The target is a PadR N-terminal domain-containing protein, from a family of transcription regulators. Its site spreads across helices, a pair of strands and the loops next to them.

Target sequence: MATDRRASWLKGVLDLLVLSCLTEGESYGYAIAHTLDAAGLGHIKGGTLYPVLNRLEEAGLVRAEFRAAERGPGRRYYRLTDEGRATLRHQSAQWETFQDSVRRVLTTPGGER

The starting design is a 66-residue minibinder: MSEEARRAAAELRRVYRRNARSYRRYERRIKRAGSKEERERIKEAFADRFFEFEEKMDALEKAIRR

The two are predicted to dock like this:
């Protein structure tokens, strides 16, 4: 009855991770999902990813544009706004502090207990 | 060109056409939407479709380059 807890844990951080995927330039939904999967965070479906992208767009943290390829259909590309970059920096620092706190609890021995 | 690459190229053209039609339909529905809630429903209804097109196009483009 073991459950993969990654999906549960990702809910709290996925917005931040999606922003981070856009630091090197614009990207599109499948490419973002592929990047996260390659990092070991598991397969992320479009039904999970697109609500995140929509929320970030409504918050003004990313901007979306449909771009056609030269001779084919395009993709909906996302890029960070200035506010998105600022939010990413701020929330990354907060996450680092949170992550350290979690690590300390998990590695603090309860041995005498 | 290999037969596999030729088949992939033909399929890619079909996928391109379907994706373009789907995106035009999406744009039209977003333009006509009368509320934020309706726009969100439209975005959700199309999300998996665009994801699937992107995945399929990426795979076919790689197959052609082989």
């Amino acid at each position: 009855m073991a459950t993969d807890r990654r999906a549960s844990w990702l809910k709290g951080v996925l917005d931040l991770l999606v922003l981070s995927c856009l630091t090197e330039g614009e990207s599109y939904g499948y490419a973002i999902a592929h990047t996260l999967d390659a990092a070991g965070l598991g397969h992320i479906k479009g039904g999970t990813l697109y609500p995140v992208l929509n929320r970030l767009e409504e918050a003004g943290l990313v901007r979306a544009e449909f771009r056609a390829a030269e001779r084919g259909p395009g993709r909906r590309y996302y890029r960070l706004t200035d506010e998105g970059r600022a939010t990413l920096r701020h929330q990354s620092a907060q996450w680092e502090t949170f992550q350290d706190s979690v690590r300390r609890v998990l590695t603090t021995p309860g041995g005498e207990r | 060109m290999s037969e596999e690459a030729r088949r992939a190229a033909a399929e890619l053209r079909r996928v391109y056409r379907r994706n373009a039609r789907s995106y035009r339909r999406y744009e039209r529905r977003i333009k006509r939407a009368g509320s934020k809630e309706e726009r969100e429903r439209i975005k959700e209804a199309f999300a998996d479709r665009f994801f699937e097109f992107e995945e399929k196009m990426d795979a076919l483009e790689k197959a052609i380059r082989r």

All structures and binding effects here are computed, and none has been measured.

At the start, the binder's second helix lies along the target's helices, with its F51 nestled among target G29, Y30, A33, G46 and Y50. Binder E54, D58 and E61 make polar contacts around target Y28, Y30, Y50 and R75. The binder's first helix reaches target F66 and the G72 to G74 stretch. Each mutant is compared with the parent sequence, meaning the best design so far, and every replacement is in the binder.

The first mutant, R41A, leaves the prediction essentially unchanged. Neither arginine nor alanine at this second-helix position keeps a steady contact with the target, so there is probably little to lose. Binder Y16 picks up a contact with target A69, to no evident benefit, and the parent sequence stays.

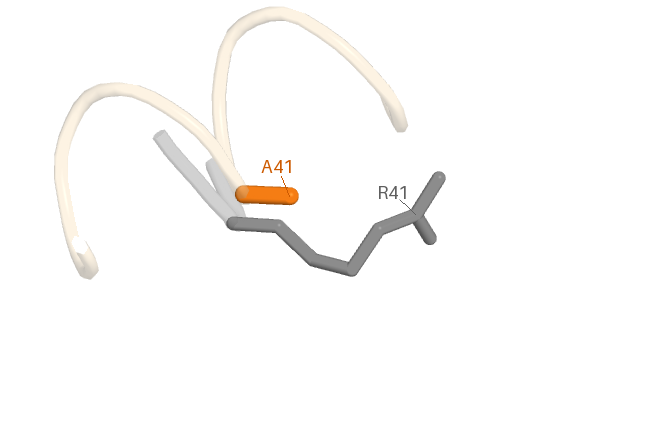
R41A has no target residue near enough to draw; close-ups show the old side chain in gray, the new one in orange and target residues in blue. The close-ups each come from a single predicted structure, whose polar contacts are dashed; the text counts only contacts that most of the models share.

Y23F+Y26L+E40F+D48E is inferior by the score. In the parent sequence, first-helix Y23 rests on target F66 and Y26 just grazes target R76. On the second helix, E40 sits near the like charge of target E58, and D48 hydrogen bonds to the backbone of target G47. The mutant cannot be placed reliably, so its contacts are unknown. Any relief from removing the E40 charge is evidently not enough to carry the set.

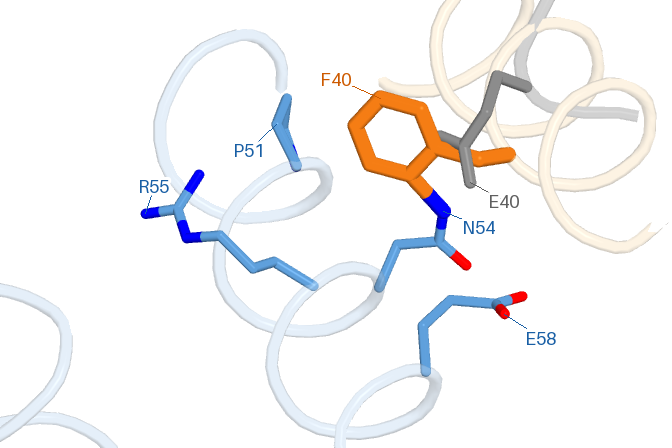
E40F is shown with target P51, N54, R55 and E58.

For Y16F+M57S+D58I+E61K, the predicted effect is negative. Binder Y16 had touched target G72 and P73, while M57, D58 and E61 all met target R75, the two acids through salt bridges. D58 also hydrogen bonded to target Y28. Isoleucine can make neither polar interaction, and lysine brings a positive charge toward the arginine. That is a plausible cause, though no dependable binding mode emerges to confirm it.

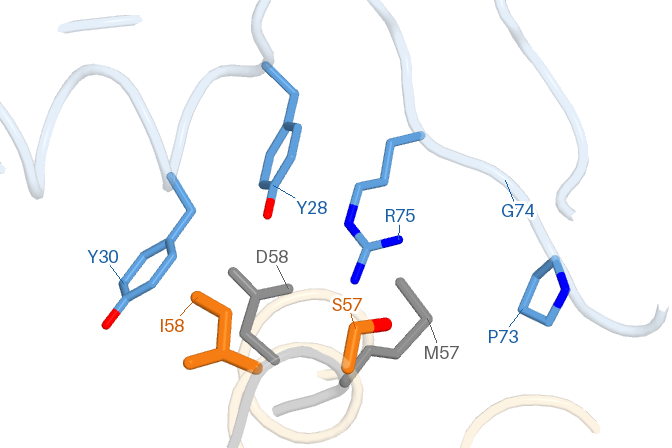
D58I and M57S, laid onto the earlier design's pose, appear with target Y28, Y30, P73, G74 and R75.

Y23Q+A47Q+D48E+E61R is less likely to bind, by the model, which leaves its position on the target uncertain. Glutamine removes the binder ring that met target F66, and at position 47 it puts a longer side chain where alanine sat against target Y50. D48E lengthens the acid that bonded to the target G47 backbone, and E61R reverses a charge paired with target R75. Any of these could contribute.

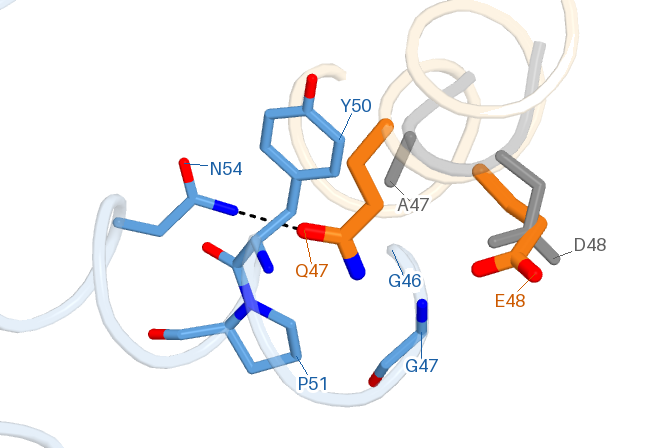
A47Q and D48E are drawn alongside target G46, G47, Y50, P51 and N54.

E54Y+M57Y is computed to be unfavorable. Binder E54 had lain against target Y28 and hydrogen bonded to the Y30 backbone and to Y50, while M57 leaned on target R75. Two bulky rings may fit poorly here, and tyrosine cannot reproduce a carboxylate's bonding. With no trustworthy pose, this remains an inference.

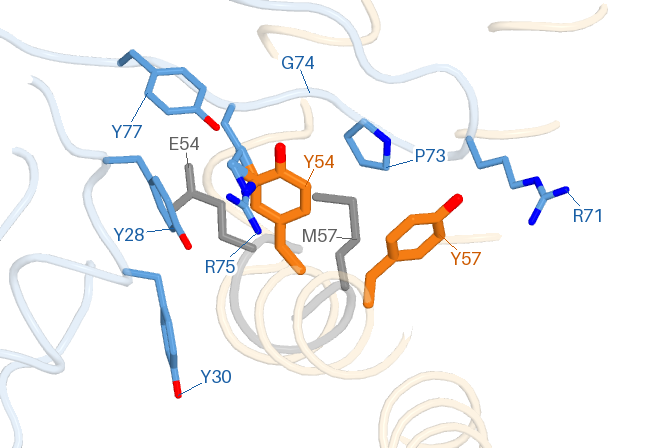
E54Y and M57Y are shown among target Y28, Y30, R71, P73, G74, R75 and Y77.

The set K36Y+E40H+K43G+E61N is expected to hurt. It removes the charges behind binder K36's salt bridge to target E58 and binder E61's to target R75, along with the E40 charge near target E58. Glycine also strips away the side chain that touched target N54 and tends to loosen a helix. The model settles on no clear arrangement, and the causes cannot be separated.

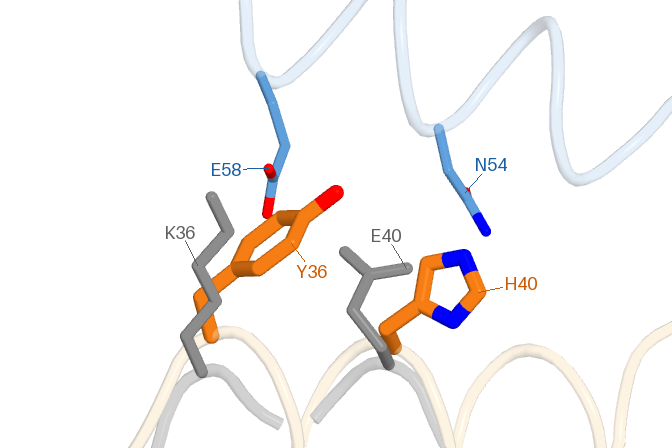
K36Y and E40H, superimposed on the earlier design's pose, are shown with target N54 and E58.

With N19D+Y23E, the predicted effect is negative. On the binder's first helix, N19 had hydrogen bonded to the backbone of target G74, and Y23 had covered target F66. Aspartate lacks asparagine's hydrogen bond donor, and glutamate is a poor substitute for ring-to-ring contact. Both losses are plausible, but the complex is too uncertain to show either.

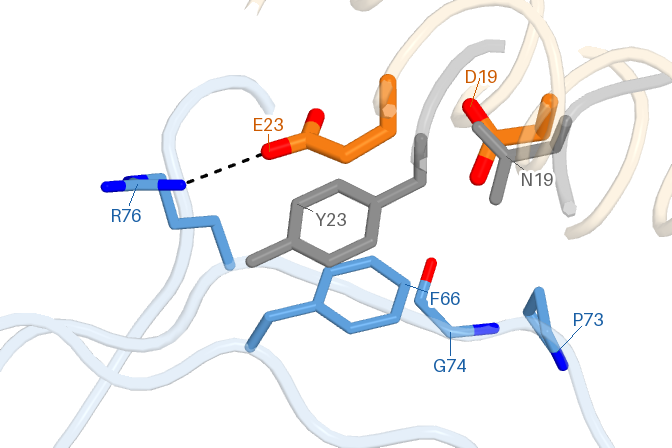
Y23E and N19D appear with target F66, P73, G74 and R76.

Y26K+K43M+F51D+D58S comes out inferior by the score, without a convincing pose. Binder Y26 had only brushed target R76, and K43 had touched target N54. The likelier problems are F51D, which puts a charge into the largely nonpolar patch around target Y30, A33 and Y50, and D58S, which gives up the salt bridge to target R75. Neither is tested alone.

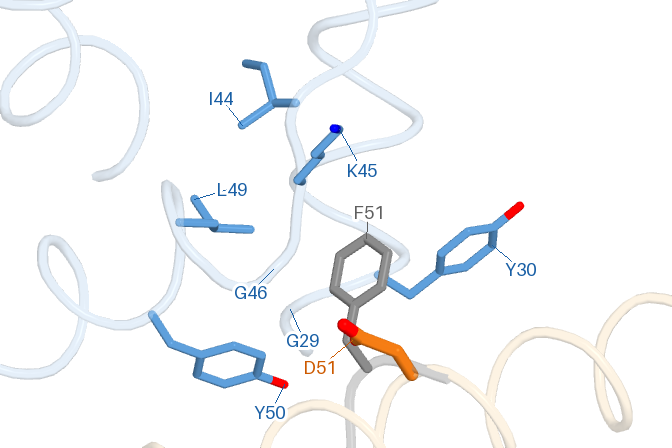
F51D, placed on the earlier design's pose, is shown with target G29, Y30, I44, K45, G46, L49 and Y50.

E44L+E55K is more likely to bind, by the model. Binder E44 had no lasting target contact, whereas leucine at this second-helix position meets the nonpolar ring of target P51. Position 55 lies against target Y30 both as glutamate and as lysine. The added hydrophobic contact is an appealing explanation, although the charge reversal may matter too. This mutant becomes the parent sequence.

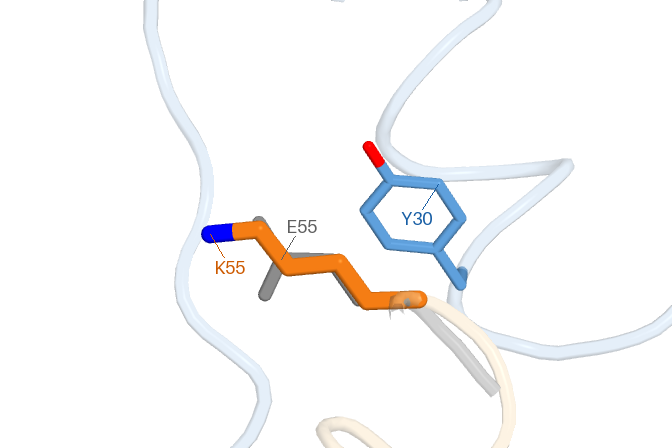
E55K is drawn next to target Y30.

Y26F+E61D is computed to be unfavorable. Either ring at binder position 26 only skims target R76. Binder E61, however, had touched target P73 and formed a salt bridge with R75, and the shorter aspartate holds neither contact. A new contact between binder L12 and target P73 does not make up the difference. Reach appears to matter at position 61 as well as charge.

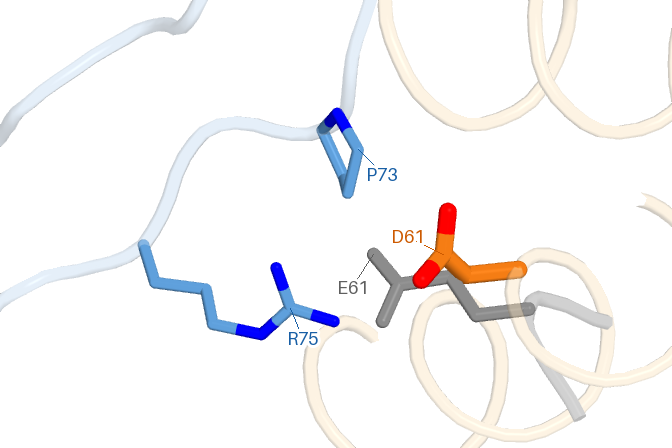
E61D is shown with target P73 and R75.

For Y16R+R18K+K43A+F51M, the predicted effect is strongly positive. Binder R16 touches target A69 and P73, where tyrosine touched G72 and P73, and position 18 stays off the target. A43 keeps the contact with target N54 but gives up the salt bridge that K43 had formed with target E58 in the parent sequence. Binder R39 now pairs with that glutamate, binder E40 is no longer close to it, and binder A20 meets target F66.

M51 retains the phenylalanine's contacts with target Y30, A33, G46 and Y50, losing G29. A flexible methionine and a small alanine may let the helix settle more comfortably, but the gain belongs to the whole set, which is carried forward.

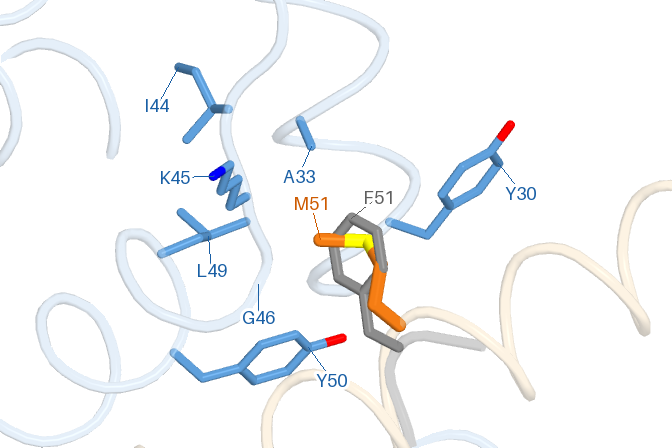
F51M is surrounded by target Y30, A33, I44, K45, G46, L49 and Y50.

E54L is far inferior by the score. In the parent sequence, binder E54 fits against target Y28 and Y30 and hydrogen bonds to the G29 and Y30 backbone and to Y50. Leucine offers none of these bonds, and the model can no longer place the binder with confidence. As a lone replacement, this is good evidence that the spot wants a hydrogen bond acceptor, consistent with the earlier mutant containing E54Y.

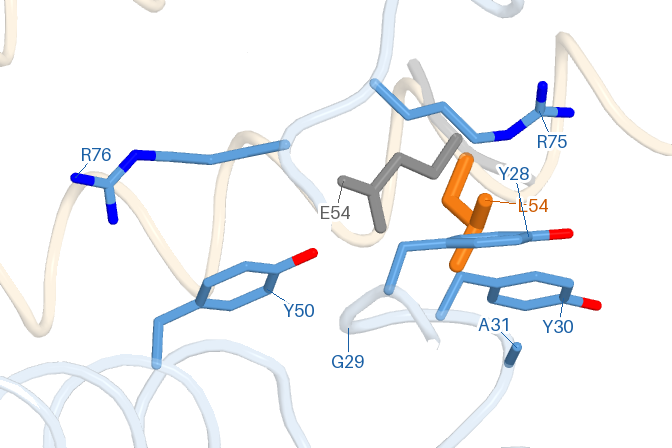
E54L, overlaid on the earlier design's pose, appears with target Y28, G29, Y30, A31, Y50, R75 and R76.

A47Y+K55Y is expected to hurt badly. Binder A47 had sat close against target G46 and Y50, and K55 had run along target Y30. A tyrosine probably cannot fit in the alanine's space, which would also agree with the mutant containing A47Q. No reliable pose results, however, and K55Y may share the blame.

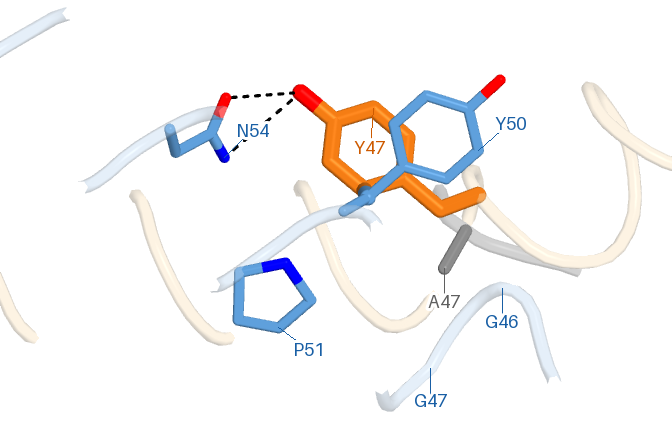
A47Y is shown with target G46, G47, Y50, P51 and N54.

K36Y on its own is computed to be unfavorable. By now binder K36 makes only glancing contact with target E58, and tyrosine lies against that residue more fully. The contacts alone do not explain the decline, though losing a positive charge near an acid could contribute.

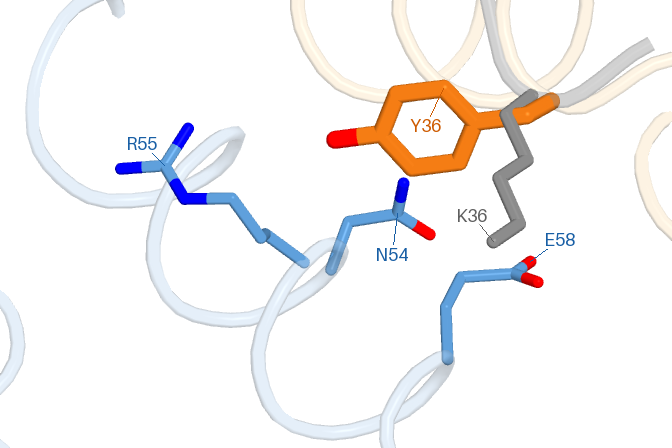
K36Y is drawn with target N54, R55 and E58.

A20E is superior by the score and becomes the parent sequence. The longer first-helix side chain keeps alanine's contact with target F66 and extends to A69. Binder R16 also gains a contact with target G74 and a hydrogen bond to the P73 backbone, despite coming near the like charge of target R75. Since E20 is one helical turn from R16, it may help hold the arginine in place.

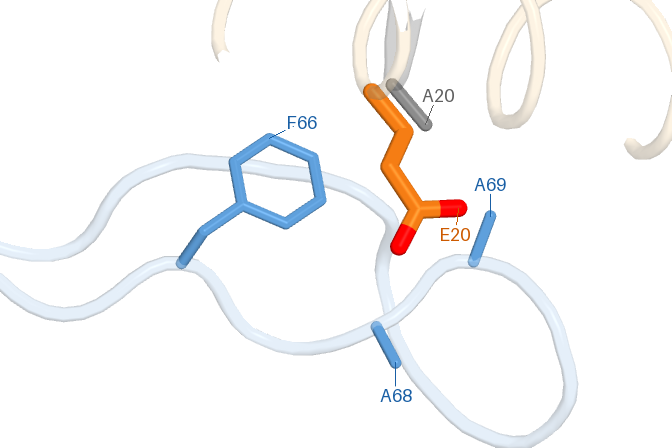
A20E appears beside target F66, A68 and A69.

R16M is much less likely to bind, by the model. Arginine had spanned target A69, P73 and G74 and hydrogen bonded to the P73 backbone, while methionine only touches P73. Elsewhere, binder E20 loses target A69, A43 loses target P51, and E40 loses a salt bridge it had formed with target R55. Binder M57 and E61 gain contact with target P73, without compensating. The arginine seems to anchor this loop and influence how the whole binder sits, so it stays.

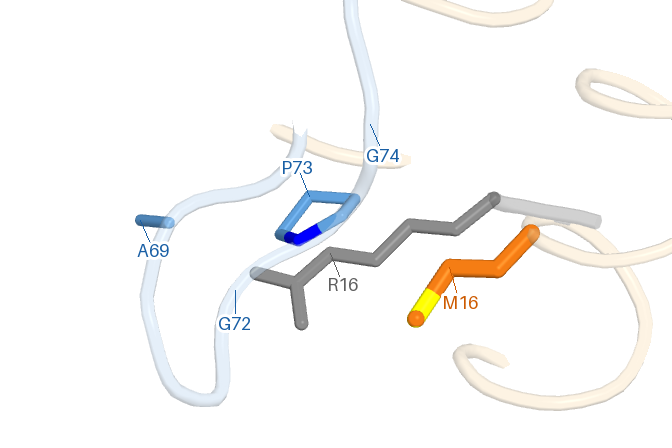
R16M is shown with target A69, G72, P73 and G74.

The best design overall carries Y16R+R18K+A20E+K43A+E44L+F51M+E55K. It is far superior to the start by the score, and its interface is predicted with confidence.

Final sequence: MSEEARRAAAELRRVRRKNERSYRRYERRIKRAGSKEERERIALAFADRFMEFEKKMDALEKAIRR

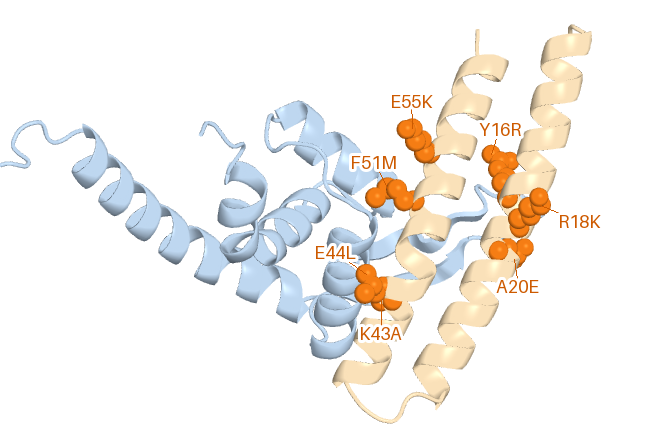
The final complex shows the target in pale blue, the binder in pale orange and the side chains that differ from the start as orange spheres.

For this target, the predictions favor a polar anchor on each binder helix: E54 bonding to target Y50 and the G29 and Y30 backbone, and R16 gripping the loop at target P73. Single replacements support both, as well as E20 against target F66 and A69. Binder N19 bonds to target G74, and Y23 supplies a ring for target F66. Target R75 is best served by acids at binder 58 and 61, with glutamate's length at 61, while binder E27, R39 and E40 pair with target R76, E58 and R55 respectively.

Along the middle of the second helix, the favored pattern, drawn from combined replacements, is alanine at 43 and 47, leucine at 44 against target P51, methionine at 51 between target Y30 and Y50, and lysine at 55. The predictions argue against nonpolar substitutes for R16 or E54 and against tyrosine at 36. More tentatively, they discourage bulk at 47, a charge at 51, losing the ring at 23, and removing or reversing the acids that face target R75.